Reshaping a nanobody against a cullin neddylation domain

The starting design is a 113-residue nanobody that sits against the helices and a nearby loop of its target, a cullin neddylation domain-containing protein from Bilateria. All structures and binding effects here are computed, so however plausible they look, none has been measured.

The target: MHLITHLAQFQEEGEQVEKKVEEDRRYFTQAAIVRIMKSRKTCKHTMLVNDVIDMAKGRFKPPVSLIKRCIEVLIEKGYLERNPDDADEYNYLA

The starting nanobody: EVQLVESGGGVVQPGGSLRLSCVASRIDISDDDMAWYRQTPGNQRDWLATITFIGRLYYADSVKGRFTVSRDNAKNTVYLQMNSLRPEDTALYYCRDLDNEYWGQGTLVTVSS

Modelled complex:
């Protein structure tokens, strides 16, 4: 009884640490995107992805899917838009 | 060799409809953002629509409500449904992989009486 309960608590604590790490990486990635876009004003998709990877160097290796999901969140929040004249590009809005 | 091959272009009367397809080979586009463009002679390519890897849709104002982009990842294919076509929609239509920067060769759409 107690051993099974302790194993479940240990497993649950491990899952909470993993969620915290993922949240921190999402936050860093979103902040990096905003910082890059604020500086550049306009940026090609592939350039933005590469700049985020470069900025994360020494901290973690962001998968491209994470970067793209963060881009979509930031578009939804109104920080940037896809360039209506060139879908390869993003414009900073804020 | 990686290819994006557009098809479904043709001649159609004003008010008509066409469905374009873009089939990718030697690359899996399931996780890629995909877009449609068109070009008239002497002009730059105009962006029309984007479908993201998670299925979000974006449209240029000029085609909103008339064009619909979709994808079928099992067939490695992106579609552009074009309704209520106008003579000004006459152009060469291109598919583009935004993540890998590939272009298709284009399919011609002519809207004429």
């Amino acid at each position: 009884m107690h051993l099974i309960t302790h194993l479940a608590q240990f497993q649950e604590e491990g899952e909470q640490v993993e969620k915290k790490v993922e949240e921190d990486r999402r936050y860093f990635t979103q902040a990096a995107i905003v910082r890059i876009m604020k500086s550049r004003k306009t940026c090609k998709h592939t350039m933005l992805v590469n700049d985020v990877i470069d900025m994360a160097k020494g901290r973690f290796k962001p998968p491209v899917s994470l970067i793209k999901r963060c881009i979509e969140v930031l578009i939804e929040k109104g920080y940037l838009e896809r360039n209506p004249d060139d879908a390869d590009e993003y414009n900073y809005l804020a | 060799e990686v290819q994006l091959v557009e098809s479904g272009g043709g001649v159609v009367q004003p008010g008509g409809s066409l469905r374009l397809s873009c089939v990718a080979s030697r690359i899996d586009i399931s996780d890629d953002d995909m877009a449609w463009y068109r070009q008239t002679p002497g002009n730059q390519r105009d962006w029309l629509a984007t479908i993201t890897f998670i299925g979000r849709l974006y449209y240029a104002d000029s085609v909103k409500g008339r064009f619909t982009v979709s994808r079928d990842n099992a067939k490695n294919t992106v579609y552009l449904q074009m309704n209520s076509l106008r003579p000004e929609d006459t152009a060469l239509y291109y598919c583009r992989d935004l993540d890998n920067e590939y272009w298709g060769q284009g399919t011609l759409v002519t809207v004429s009486s």

Numbering runs sequentially along each chain, without an antibody scheme. The nanobody's CDR1 and CDR2 meet a charged patch formed by the target's K68, R69, E72, E76 and R82. CDR3 reaches the target's H45, T46, K68, A87 and D88, while framework residues Y37 and W47 lie against the target loop spanning P84 to A87. This design is our first lead, and every swap is made in the nanobody.

If we introduce D33→H in CDR1, what we see is much looser predicted binding. The aspartate forms a salt bridge with the target's R82, though it also sits near the like-charged E72. A mostly neutral histidine would ease that repulsion but give up the bridge, which appears to matter more. The variant has no reliable placement on the target, so we keep D33.

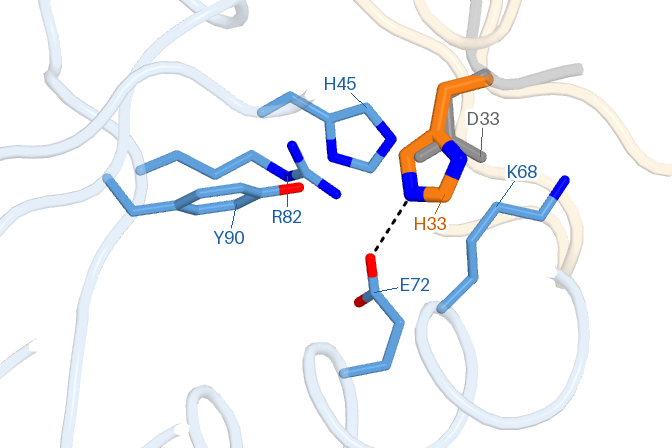
D33→H, with the old side chain in gray, the new one in orange and target residues including K68, E72 and R82 in blue. Only one of the repeated predictions is pictured each time, with dashes for its possible hydrogen bonds; only those that persist from model to model count as bonds in the text.

Next, the D99→S variant versus the current lead: the variant is predicted to bind far more weakly. In CDR3, D99 hydrogen-bonds to the target's H45 and lies against K68, forming a salt bridge. Serine is shorter and uncharged, so it probably cannot serve both partners. The lead is unchanged.

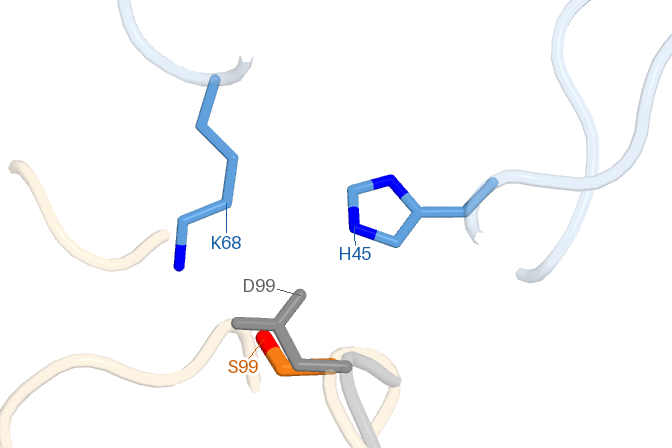
D99→S beside the target's H45 and K68.

The paired swaps T52→N and R96→H seem to help predicted binding. In CDR2, T52 only grazes the target's E72 and R82, whereas asparagine's amide hydrogen-bonds to E72. In CDR3, R96 has a salt bridge with the target's D88, which histidine merely brushes.

Elsewhere, the nanobody's W47 gains contact with the target's D85 and D86, and its E101 picks up a salt bridge with K44, while its Y58 stops packing against E72. The interface seems to resettle, and neither swap can take the credit alone. Both go into the new lead.

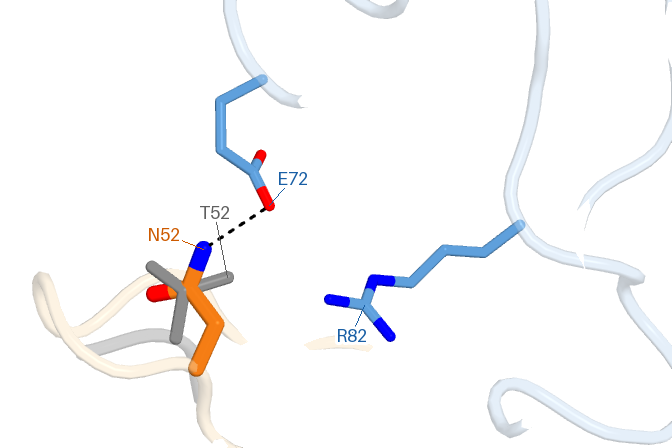
T52→N beside the target's E72 and R82.

With L98→R in CDR3, the computed binding becomes much looser. The leucine now rests against the target's D88, so arginine might look like a ready salt-bridge partner, yet no dependable complex emerges. Perhaps the long, positive side chain fits poorly with the target's R82 also nearby. L98 stays.

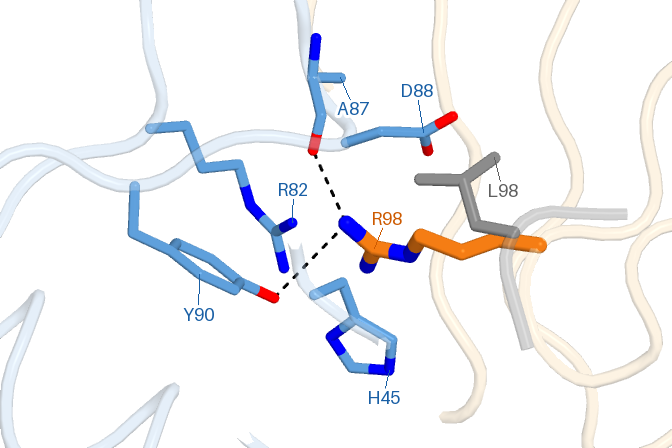
L98→R among the target's H45, R82, A87 and D88.

Set the N52→R variant against the current lead, and its predicted binding is far weaker. Arginine could in principle turn the hydrogen bond with the target's E72 into a salt bridge. But it is much longer than asparagine and would bring positive charge close to the target's K68 and R82, either of which may explain the loss. We keep N52.

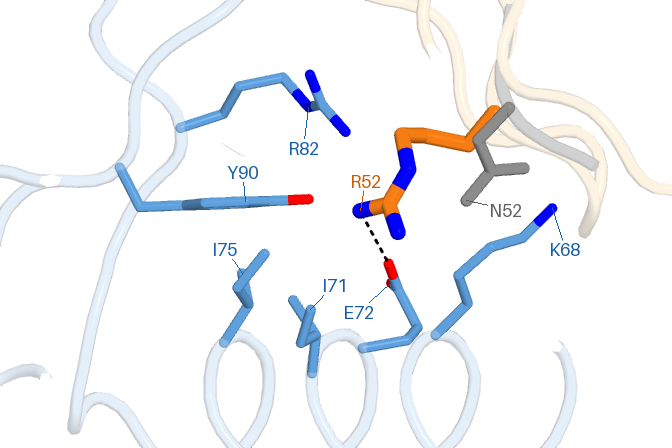
N52→R near the target's K68, E72 and R82.

The F53→Y swap in CDR2 seems to hurt badly in the model. Phenylalanine lies against the target's K68 and R69, whose long carbon stems can make a good bed for a ring. Tyrosine adds only a hydroxyl, and the contacts do not explain why that should cost so much. F53 remains.

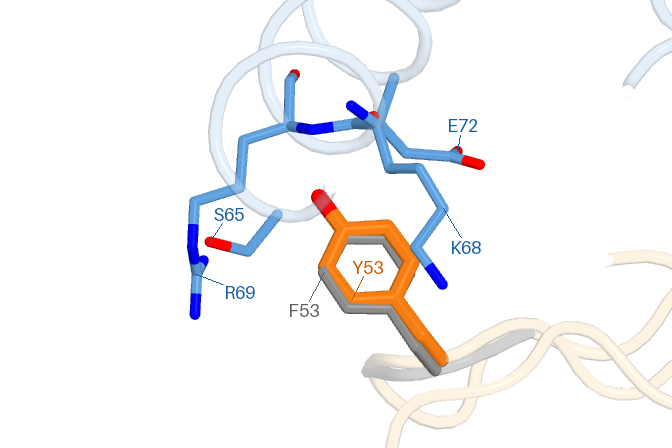
F53→Y by the target's S65, K68, R69 and E72.

If we try N52→Y, we get much looser predicted binding. Tyrosine can donate a hydrogen bond, as asparagine does to the target's E72, but from the far end of a bulky ring. Since both neutral tyrosine and charged arginine fare poorly, limited room is the simplest inference. The lead holds.

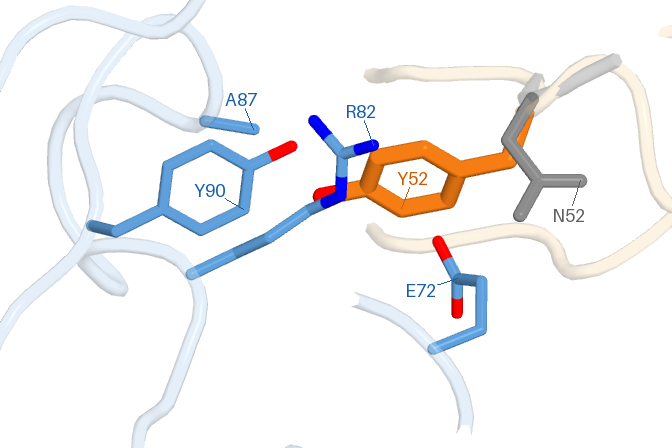
N52→Y among the target's E72, R82, A87 and Y90.

The variant carrying N52→H and R56→Y is likewise expected to bind far more weakly than the current lead. In CDR2, R56 forms salt bridges with the target's E72 and E76, packs against E72 and hydrogen-bonds to its backbone. Tyrosine removes that positive charge, while histidine puts a ring where N52 bonds to E72. Either could be responsible, and neither is kept.

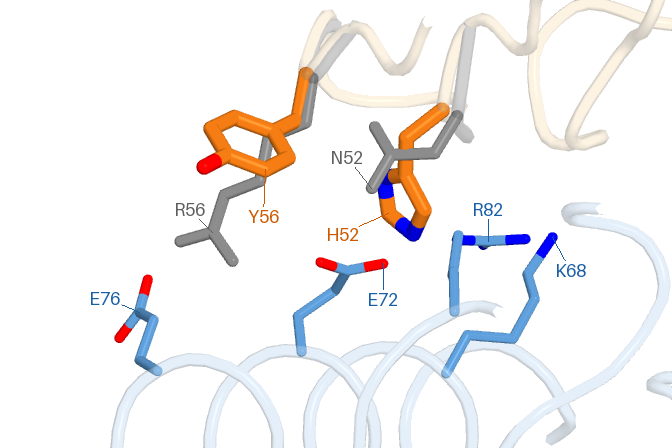
N52→H and R56→Y near the target's K68, E72, E76 and R82.

Together, L98→S and D99→E seem to do heavy damage to predicted binding. Serine gives up most of the surface that leucine presents to the target's D88. Glutamate keeps the charge of D99 but carries it one carbon farther out, possibly out of register with the target's H45 and K68. We cannot separate the two effects, and both swaps are dropped.

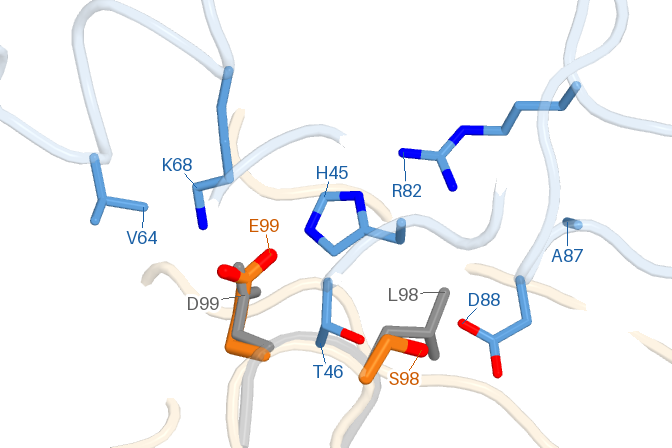
L98→S and D99→E around the target's H45, K68 and D88.

If we introduce R56→K and H96→Y, what we see is tighter predicted binding. Lysine retains a salt bridge with the target's E72 but loses arginine's other contacts, including the bridge to E76. Meanwhile, tyrosine packs against the target's D88 and hydrogen-bonds to it, where histidine hardly made contact. The longer reach at 96 is a tempting explanation, although the swaps are only tested together. This variant becomes the lead.

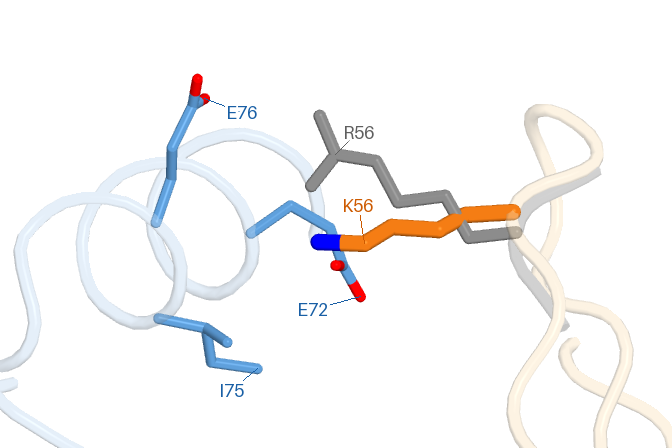
R56→K beside the target's E72, I75 and E76.

Now the Y58→D variant versus the current lead: the variant's modelled binding is far weaker. This CDR2 tyrosine hydrogen-bonds to the target's E72 and rests its ring on R82. Aspartate might attract the arginine, but it loses the ring and would repel E72, probably a poor trade. We keep Y58.

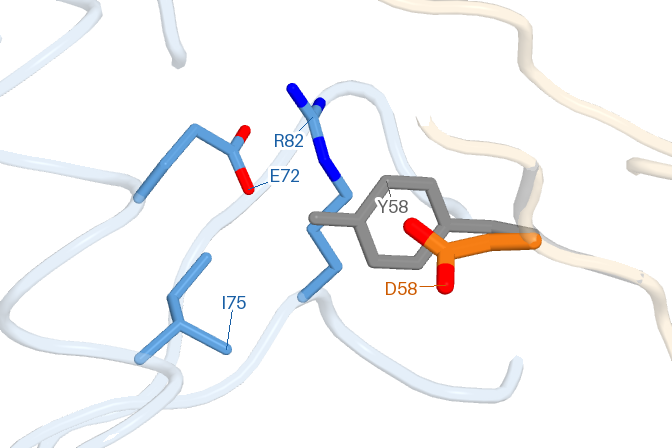
Y58→D near the target's E72, I75 and R82.

The combination of D32→Y and F53→K appears to hurt predicted binding severely. D32, in CDR1, is at the very edge of contact with the target's K68, while F53 lies on K68 and R69. Removing an acid and adding a lysine beside two positive residues plausibly creates repulsion, on top of reshaping both side chains. The lead stays as it is.

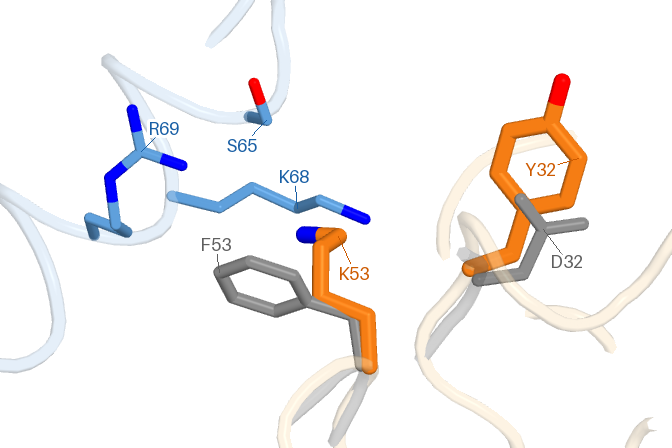
D32→Y and F53→K by the target's S65, K68 and R69.

Pair D33→H with F53→W, and the predicted binding is much looser. In the current lead, D33 forms salt bridges with both K68 and R82 of the target, and a neutral histidine could make neither. Tryptophan also asks for more room against K68 and R69. Because D33→H already fared poorly alone, this says little about tryptophan itself. Neither is carried forward.

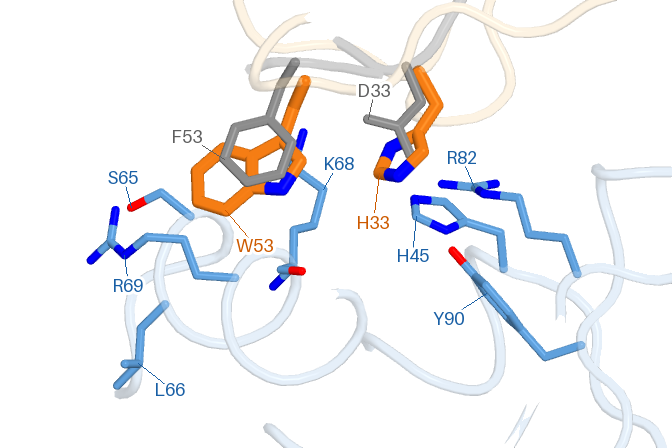
D33→H and F53→W among the target's K68, R69 and R82.

Compared with the current lead, the F53→V and Y96→F variant is computed to bind far more weakly. Valine offers the target's K68 and R69 less surface than a flat ring does. Phenylalanine at 96 lacks the hydroxyl that bonds to the target's D88. Either loss could matter, and we retain F53 and Y96.

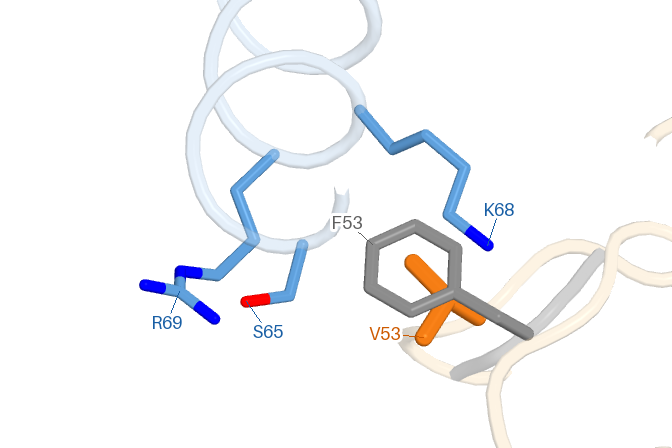
F53→V beside the target's S65, K68 and R69.

The T50→E swap in CDR2 seems to help predicted binding. Threonine falls just short of solid contact with the target's R82 and A87. Glutamate packs against both and forms a salt bridge with R82, so its length and charge both appear to suit the site. The nanobody's D33 also loses its close approach to the like-charged E72 of the target. This swap stands alone, so it earns the credit and joins the lead.

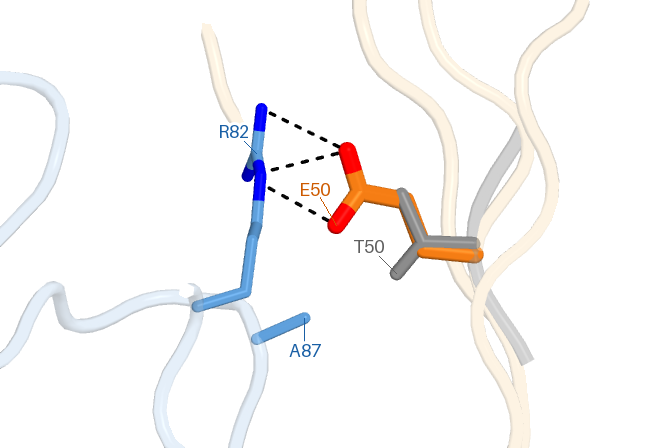
T50→E beside the target's R82 and A87.

If we introduce D99→E and E101→Y, the model gives much looser binding. In CDR3, E101 lies against the target's K44 and T46, with a salt bridge to the first and a hydrogen bond to the second. Tyrosine forfeits the bridge, and lengthening D99 may again disturb its hold on the target's H45 and K68. The blame cannot be divided, and neither swap is kept.

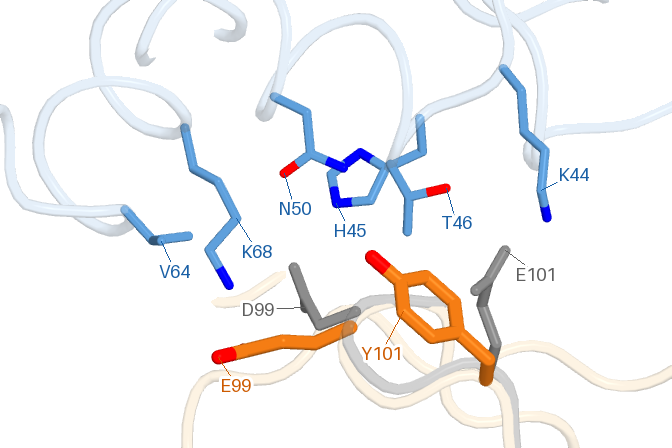
D99→E and E101→Y around the target's K44, H45, T46 and K68.

The best design overall carries T50→E, T52→N, R56→K and R96→Y, and is predicted to bind far better than the start, with a confidently modelled interface. In this complex, its Y96 hydrogen-bonds to the target's K44 rather than D88, so that tyrosine's partner is not fixed.

The final nanobody: EVQLVESGGGVVQPGGSLRLSCVASRIDISDDDMAWYRQTPGNQRDWLAEINFIGKLYYADSVKGRFTVSRDNAKNTVYLQMNSLRPEDTALYYCYDLDNEYWGQGTLVTVSS

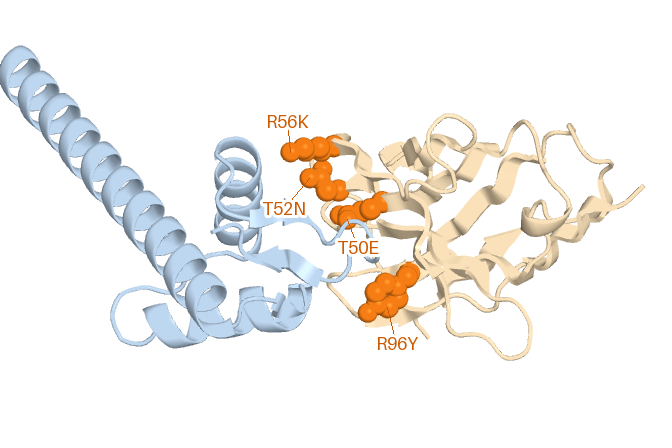
The final complex, with the target in pale blue, the nanobody in pale orange and side chains that differ from the start as orange spheres.

For this target, the predictions favor acids facing its positive residues: the nanobody's D33 at K68 and R82, E50 at R82, D99 at K68 and H45, and E101 at K44. They favor hydrogen-bond donors and positive charge around the target's E72, supplied by a compact N52, by Y58 and by K56. Packing comes from the nanobody's F53 on the target's K68 and R69, L98 on H45 and D88, and Y37 and W47 along the P84 to A87 loop, with the polar ring of Y96 reaching K44.

The predictions disfavor removing the charge at nanobody positions 33 or 99, large side chains at 52, aspartate at 58, arginine at 98 and even an added hydroxyl at 53. Lengthening D99 is suspect too, though it is only tried alongside other swaps. The gains all include a swap at a position that scarcely reached the target, while most established contacts seem best left alone.